Mutational analysis of a minibinder against a DUF4082 domain-containing protein

The target was the DUF4082 domain-containing protein of Chloroflexi bacterium RBG_16_56_11.

Target sequence: MVTFGLSSIEGSADESPNYLNAMRFQNTAGTGNLVKLEILIDDISPTGNVRMGIYADNNGSPGSRLLDAGEVNVSNGWVGSSGLNLPVTQGTYYWLVFVLQSTNRVSGRTGQPANSHHWYYYAYNALPSPYNVNGTDHGSSDAQWAMRATVSVGP

Starting minibinder sequence: MKVTVEFEDEQGRRVEIEGSASVGPGSGRVFFFIKRVSVEGEPVPRRNILSALRSLRVPPGLSEAERIAAIRRQIQERVAERVAELERREERQ

Predicted complex (target, then binder):
């Protein structure tokens, strides 16, 4: 089991509910089956739920939805879903995506590649497809929230 | 961008919050990643940062949920003000 994503953080920041955040990562873990997807929560009073998913890379922007990992309750630490089943390829870029139901502090960092983070307003719900880069209040940045995916590499 | 902002806690002690702010191109959103907190100049251990933040002074008479919201709001507002100040200084150098 090997992970890819962001685990080396600078600290934690508030994120508002109803913003569909996407962070771009190259799968450096290996070709295999993506089995777990997690977000790092570090909040004063964690509350509500989070939905996460995996989106394909569309020429450097988030594209179609590959996986809706469903909803989990927010608590401090790495939280997320296991038992996922998404074939992934080493070296391919993927977007790790989340939307919060309530304001929570999420760990992350600045100094990431330009436009490797997108957001737009999306009322908390099951994840949409495709990701809407023309969505309400859309933006992008060089900061990323800490999410990670676990790959069962093989054979 | 490195940013430090100051507050008082419920005991009247000076609390300094240091972190990294990100300002996206064309975006109105400022992301502030809190890295460390100091109380009266003494660094708070990583495991105690959340407790230090929960102790910030806010207006009296608030429910616990309202207290947490007030803490978040005052940090966000002070950081946005400081980022704007720092960006103005950078433009004049």
């Amino acid at each position: 089991m090997v992970t890819f994503g962001l685990s080396s953080i600078e600290g934690s920041a508030d994120e508002s509910p109803n913003y569909l955040n996407a962070m771009r990562f190259q799968n450096t873990a290996g070709t295999g089956n993506l089995v777990k997807l997690e977000i790092l929560i570090d909040d004063i009073s964690p509350t509500g739920n989070v939905r996460m998913g995996i989106y394909a890379d569309n020429n450097g922007s988030p594209g179609s939805r590959l996986l809706d990992a469903g909803e989990v309750n927010v608590s401090n630490g790495w939280v997320g879903s296991s038992g996922l089943n998404l074939p992934v390829t080493q070296g391919t870029y993927y977007w790790l995506v989340f939307v919060l139901q309530s304001t929570n502090r999420v760990s992350g960092r600045t100094g990431q590649p330009a436009n490797s983070h997108h957001w737009y307003y999306y009322a908390y719900n099951a994840l949409p497809s495709p990701y809407n880069v023309n969505g309400t209040d859309h933006g992008s940045s060089d900061a990323q929230w800490a999410m990670r995916a676990t790959v069962s590499v093989g054979p | 961008m490195k940013v430090t902002v100051e507050f008082e806690d419920e005991q009247g002690r000076r609390v300094e919050i240091e972190g990294s702010a990100s300002v996206g191109p064309g975006s109105g959103r400022v992301f502030f990643f809190i890295k460390r907190v100091s109380v009266e100049g003494e660094p708070v251990p990583r495991r105690n940062i959340l407790s230090a933040l929960r102790s910030l002074r806010v207006p009296p008479g608030l429910s616990e949920a309202e207290r947490i919201a007030a803490i978040r709001r005052q940090i966000q507002e002070r950081v946005a003000e400081r980022v704007a100040e720092l960006e103005r200084r950078e433009e004049r150098q």

All structures and binding effects described here came from computation rather than measurement.

Carrying Leu53→Tyr, the binder was predicted to bind about as well as the starting design, which remained the running best. Leu53, in the binder's first helix, had rested against target Ile44. Tyrosine met target Arg105 instead, and nearby binder Leu50 lost contact with target Asp42. The new contact may have roughly offset those given up.

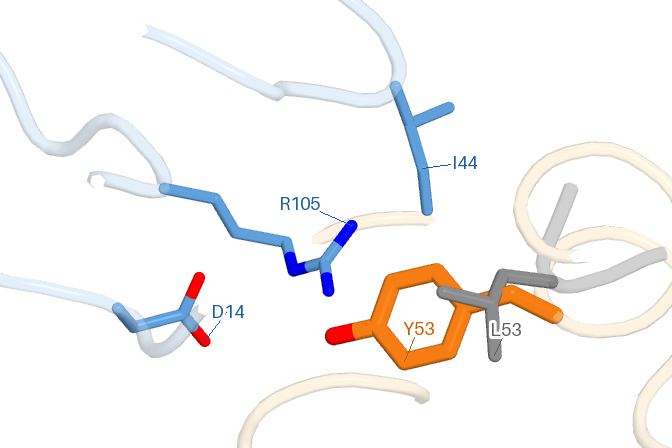
Leu53→Tyr is shown with target Asp14, Ile44 and Arg105, the old side chain in gray, the new in orange and target residues in blue. Only one of the repeated predictions is pictured each time, with dashes for its possible hydrogen bonds; the text goes by what most predictions agree on, which may be fewer bonds.

The computed outcome of Ser27→Lys for engagement of the target was essentially no change, and the mutation was not kept. This binder loop serine had only grazed target Trp119, and lysine found no lasting partner for its charge. A hydrogen bond from binder Ser22 to target Asp142 disappeared at no evident cost.

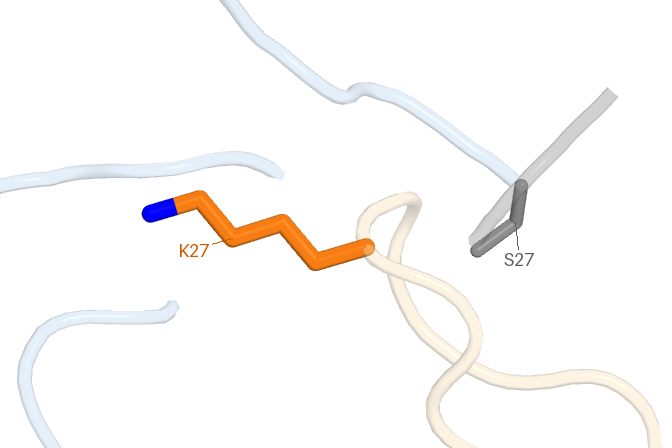
Ser27→Lys is shown with the old binder superimposed on the new pose and no target residue near enough to draw.

Ile34→Pro + Ile68→Val + Arg72→Lys was expected to leave the binder holding the target less tightly, and was set aside. Ile34, in the binder's third strand, had formed a backbone hydrogen bond with target Ser12; proline, which lacks an amide hydrogen and suits strands poorly, did not. In the second helix, the shorter Val68 no longer reached target Ile44. Lys72 still touched target Asp14, but lacked arginine's salt bridges to target Asp14 and Asp43. Any of these losses could have contributed.

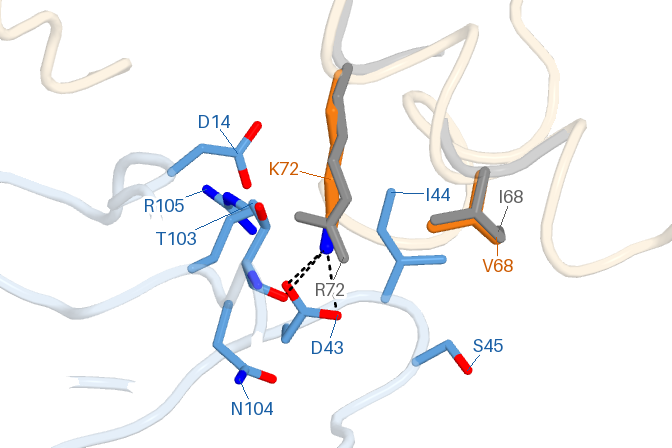
Arg72→Lys and Ile68→Val are shown near target Asp14, Asp43, Ile44 and Thr103.

With Phe33→Trp, the binder was predicted to bind better, and this mutant became the running best. From the third strand, phenylalanine had touched target Gly11 to Ala13, Ser107 to Thr110, Ala143 and Trp145. Tryptophan kept only Ser12, Ala13, Gly108, Ala143 and Trp145, but its larger ring may have fitted more snugly over these mostly small residues. Elsewhere, binder Lys35 gained a salt bridge to target Glu10 and binder Ile71 reached target Ile44, while binder Ser20 and Ser22 lost their hydrogen bonds to the target.

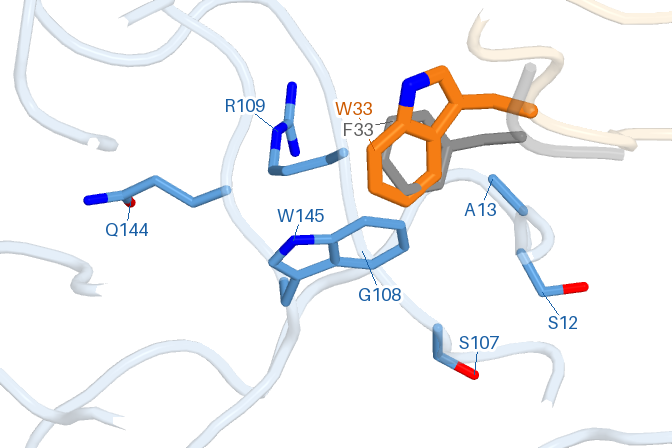
Phe33→Trp is shown with target Ser12, Ala13, Gly108 and Trp145.

The modelled outcome of Arg72→Gln was a large loss of engagement, so arginine stayed. Binder Arg72 had bridged target Asp14 and Asp43 while lying against target Thr103. The mutant could not be placed reliably on the target, leaving its contacts unknown, but a shorter, neutral side chain presumably could not satisfy this acidic pair.

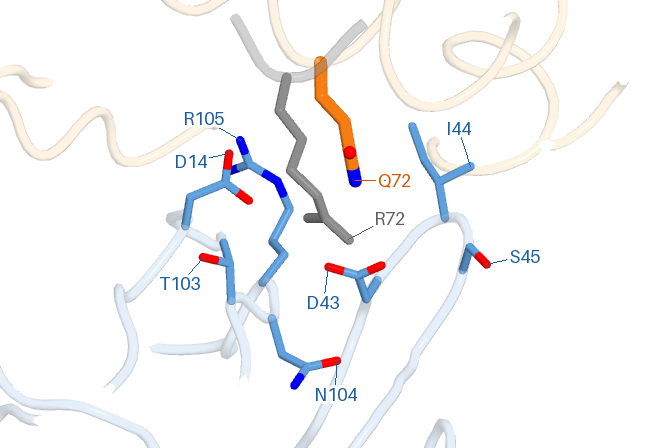
Arg72→Gln is shown with target Asp14, Asp43 and Thr103.

By prediction, Arg29→Tyr + Trp33→Leu + Ile34→Gln left the binder attached far less tightly, and the running best stood. All lay in the third strand, where Arg29 had paired with target Glu15, Trp33 had covered the patch around target Gly108, and Ile34 had bonded to the backbone of target Ser12. No dependable bound arrangement emerged. Removing the large ring was a plausible cause, though its effect could not be separated from the others.

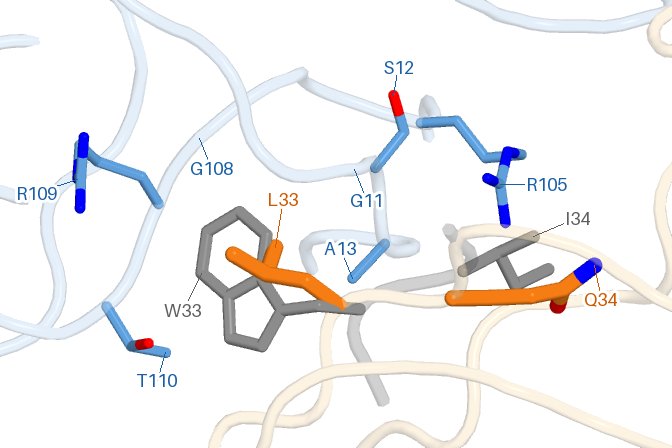
Trp33→Leu and Ile34→Gln are shown near target Ser12, Ala13, Arg105 and Gly108.

Carrying Ile34→Thr + Lys35→Arg + Glu91→Ala, the binder was computed to bind better than the running best, and all three mutations were carried forward. Threonine, which like isoleucine is β-branched and suits strands, preserved the backbone bond to target Ser12 while giving up contact with target Arg105. Arg35 maintained the salt bridge to target Glu10, and position 91, in the second helix, had no stable target contact before or after. Binder Ser27 gained a hydrogen bond to target Trp119. These modest differences did not single out a cause.

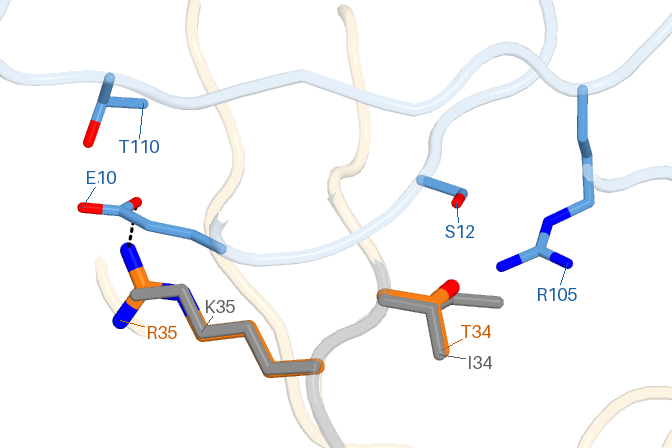
Ile34→Thr and Lys35→Arg are shown with target Glu10, Ser12, Arg105 and Thr110.

For Phe31→Tyr + Phe32→Gly + Leu50→Tyr, the predicted outcome was a large loss, and the mutant was discarded. In the binder's third strand, Phe31 had lain against target Trp119 and Trp145, whereas Phe32 had scarcely met the target. Leu50, in the first helix, had covered target Asp42, Asp43 and Ile44. The mutant's position on the target was uncertain. Glycine may have loosened the strand, or either tyrosine may have fitted poorly.

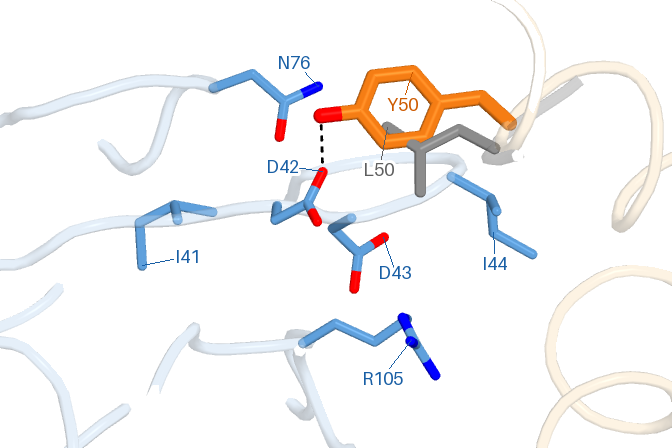
Leu50→Tyr is shown with target Asp42, Asp43, Ile44 and Arg105.

Arg72→Leu was expected to leave the binder bound far less tightly, and was not adopted. Leucine still touched target Asp14, but the salt bridges to target Asp14 and Asp43 were gone, as was the packing of binder Ile71 on target Ile44. Together with the glutamine mutant, this suggested that the site needed positive charge. The earlier lysine, although tested with other mutations, hinted that arginine's reach and broad guanidinium group also mattered.

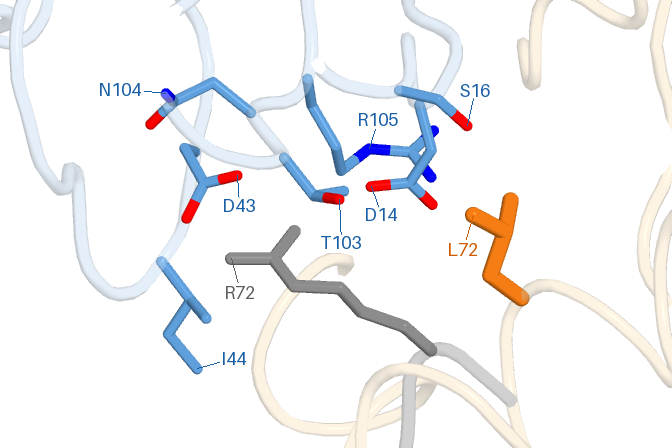
Arg72→Leu is shown with target Asp14, Asp43, Ile44 and Thr103.

With Gly24→Asp + Trp33→Phe + Arg35→Lys, the binder was predicted to bind far worse than the running best, which was retained. Phe33 recovered its original, wider spread of contacts, and the hydrogen bonds of binder Ser20 and Ser22 returned. However, Lys35 touched target Glu10 without a salt bridge, and binder Ser27 lost its bond to target Trp119. Asp24, like the loop glycine before it, only brushed the target, but may have restricted the loop. The result was consistent with a preference for tryptophan at position 33, and showed that wider contact need not mean a better design.

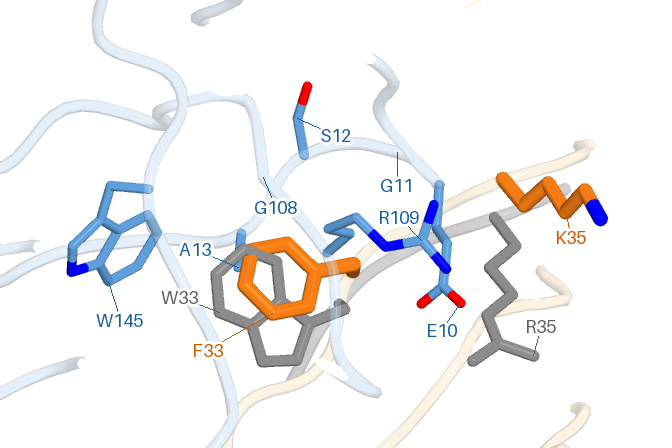
Trp33→Phe and Arg35→Lys are shown near target Glu10, Ser12, Gly108 and Trp145.

The computed effect of Gly26→Asn + Ser27→Thr + Ile71→Val on engagement was a large loss, and none was kept. In the binder loop, Asn26 stayed at the margin of target His138, while Thr27 touched target Asp137 but lost serine's hydrogen bond and packing with target Trp119. In the second helix, the smaller Val71 hardly reached target Ile44. An altered loop shape, thinner hydrophobic packing or both could have been responsible.

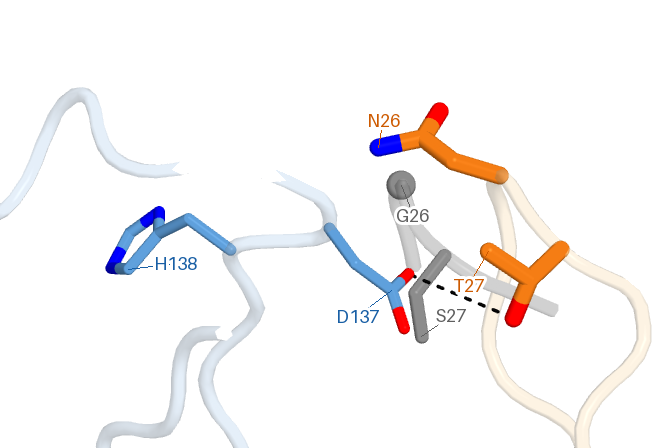
Ser27→Thr and Gly26→Asn are shown with target Asp137 and His138, the old binder superimposed on the new pose.

Gly24→Glu + Phe31→Tyr + Leu50→Met left the modelled binding much weaker, so the running best was unchanged. Glu24 now lay against target Trp119, while Tyr31 left that residue and hydrogen-bonded to target Glu15. Met50 kept leucine's partners and added target Arg105. Binder Ser27, however, lost its hold on target Trp119 and Asp137. With so much gained, the contacts did not readily explain the size of the loss.

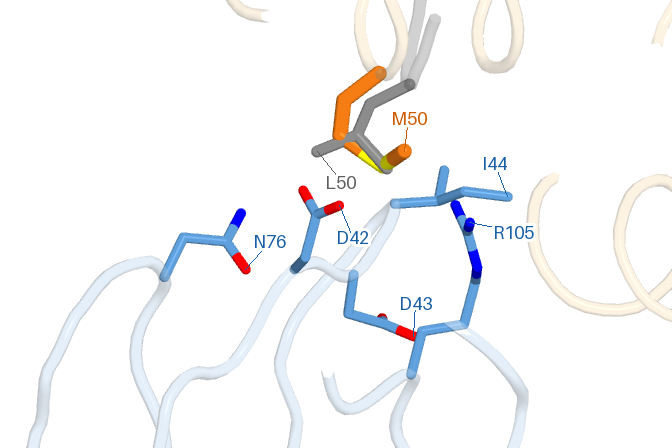
Leu50→Met is shown with target Asp42, Asp43, Ile44 and Arg105.

Carrying Arg29→Phe, the binder was predicted to bind worse than the running best, and arginine was retained. Binder Arg29 had formed a salt bridge with target Glu15 and rested on target Tyr19 and Trp119, whereas phenylalanine made no persistent contact. Binder Pro25 reached target Trp119 as Ser27 lost its contacts. An aromatic ring apparently could not substitute for the long, charged side chain here.

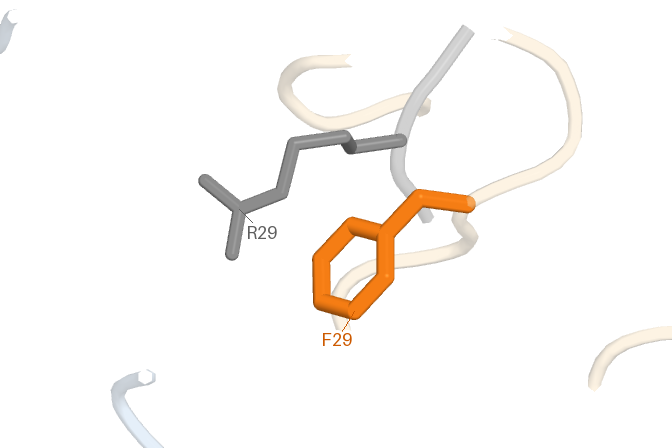
Arg29→Phe is shown with the old binder overlaid on the new pose and no target residue within drawing range.

The predicted outcome of Phe31→Leu was an improvement, making this mutant the running best. Leucine kept contact with target Trp145 but released target Trp119, and binder Pro25 settled against target Tyr19 and Trp119. The smaller side chain may have made room for the proline to pack on these rings. Binder Ser27 lost its contacts and binder Arg29 its salt bridge to target Glu15, so neither interaction was indispensable, and their loss alone may not have explained the preceding mutant.

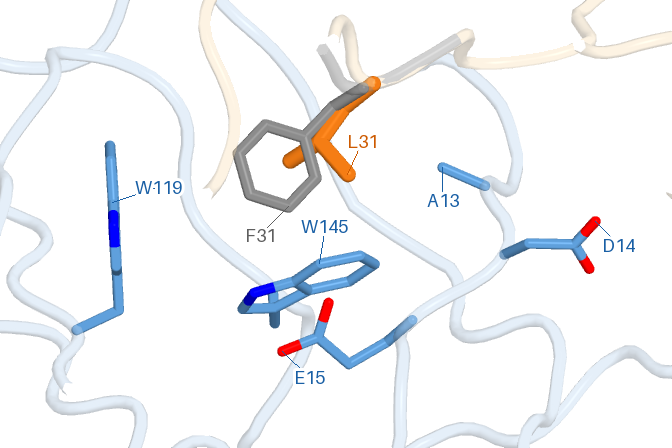
Phe31→Leu is shown with target Glu15, Trp119 and Trp145.

Val23→Asn was expected to leave the binder bound about as tightly as before, and was not carried forward. In the binder's second strand, valine had only skirted target Trp119, Ser140 and Ser141, and asparagine remained similarly peripheral, which probably explained the tolerance.

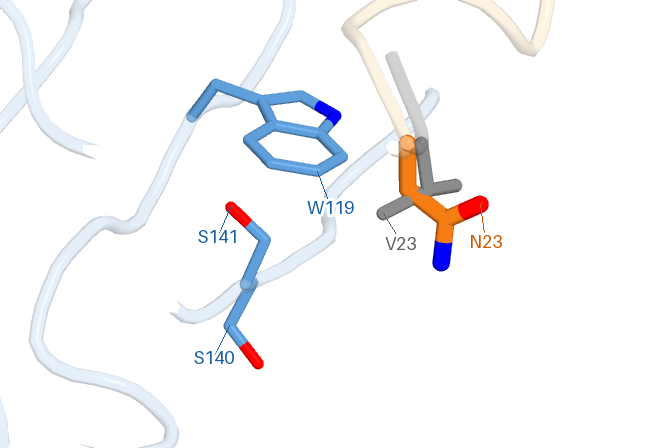
Val23→Asn is shown with target Trp119, Ser140 and Ser141.

The best design overall carried Phe31→Leu + Phe33→Trp + Ile34→Thr + Lys35→Arg + Glu91→Ala. It was predicted to bind far better than the starting design, with a confidently modelled interface.

Final sequence: MKVTVEFEDEQGRRVEIEGSASVGPGSGRVLFWTRRVSVEGEPVPRRNILSALRSLRVPPGLSEAERIAAIRRQIQERVAERVAELERREARQ

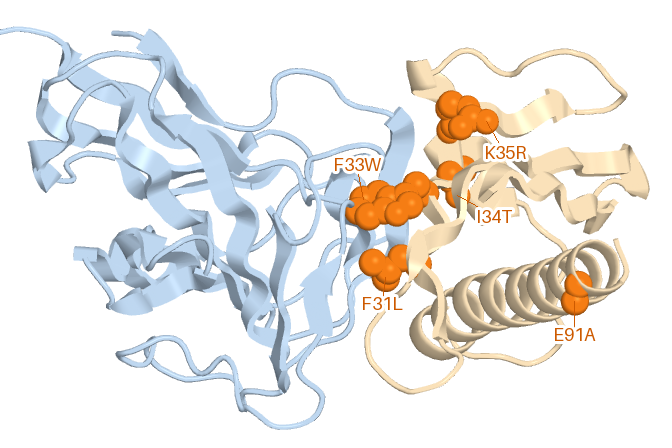
The final complex is shown with the target in pale blue, the binder in pale orange and the side chains that differ from the start as orange spheres.

Overall, the predictions favored a binder that engaged this target through both a strand and its helices. In the strand, they favored tryptophan at position 33 over target Ala13 and Gly108, and leucine rather than phenylalanine at 31 beside target Trp145. Position 34 appeared to need a backbone able to bond with target Ser12, and 35 a positive charge facing target Glu10; threonine and arginine served, although neither was tested alone. In the helices, the clearest preference was for Arg72 between target Asp14 and Asp43, while binder Leu50, Leu53, Arg54, Ile68 and Ile71 enclosed target Ile44 with largely aliphatic packing. In the loop, Pro25 met target Tyr19 and Trp119, and the Gly26 backbone bonded to target Asp137. The predictions disfavored neutral replacements for Arg72 and phenylalanine at 29. Less certainly, since the evidence came from combined mutations, they also argued against proline or glycine in the third strand, tyrosine at 31, replacement of the loop glycines at 24 and 26, and shorter side chains at 68 and 71.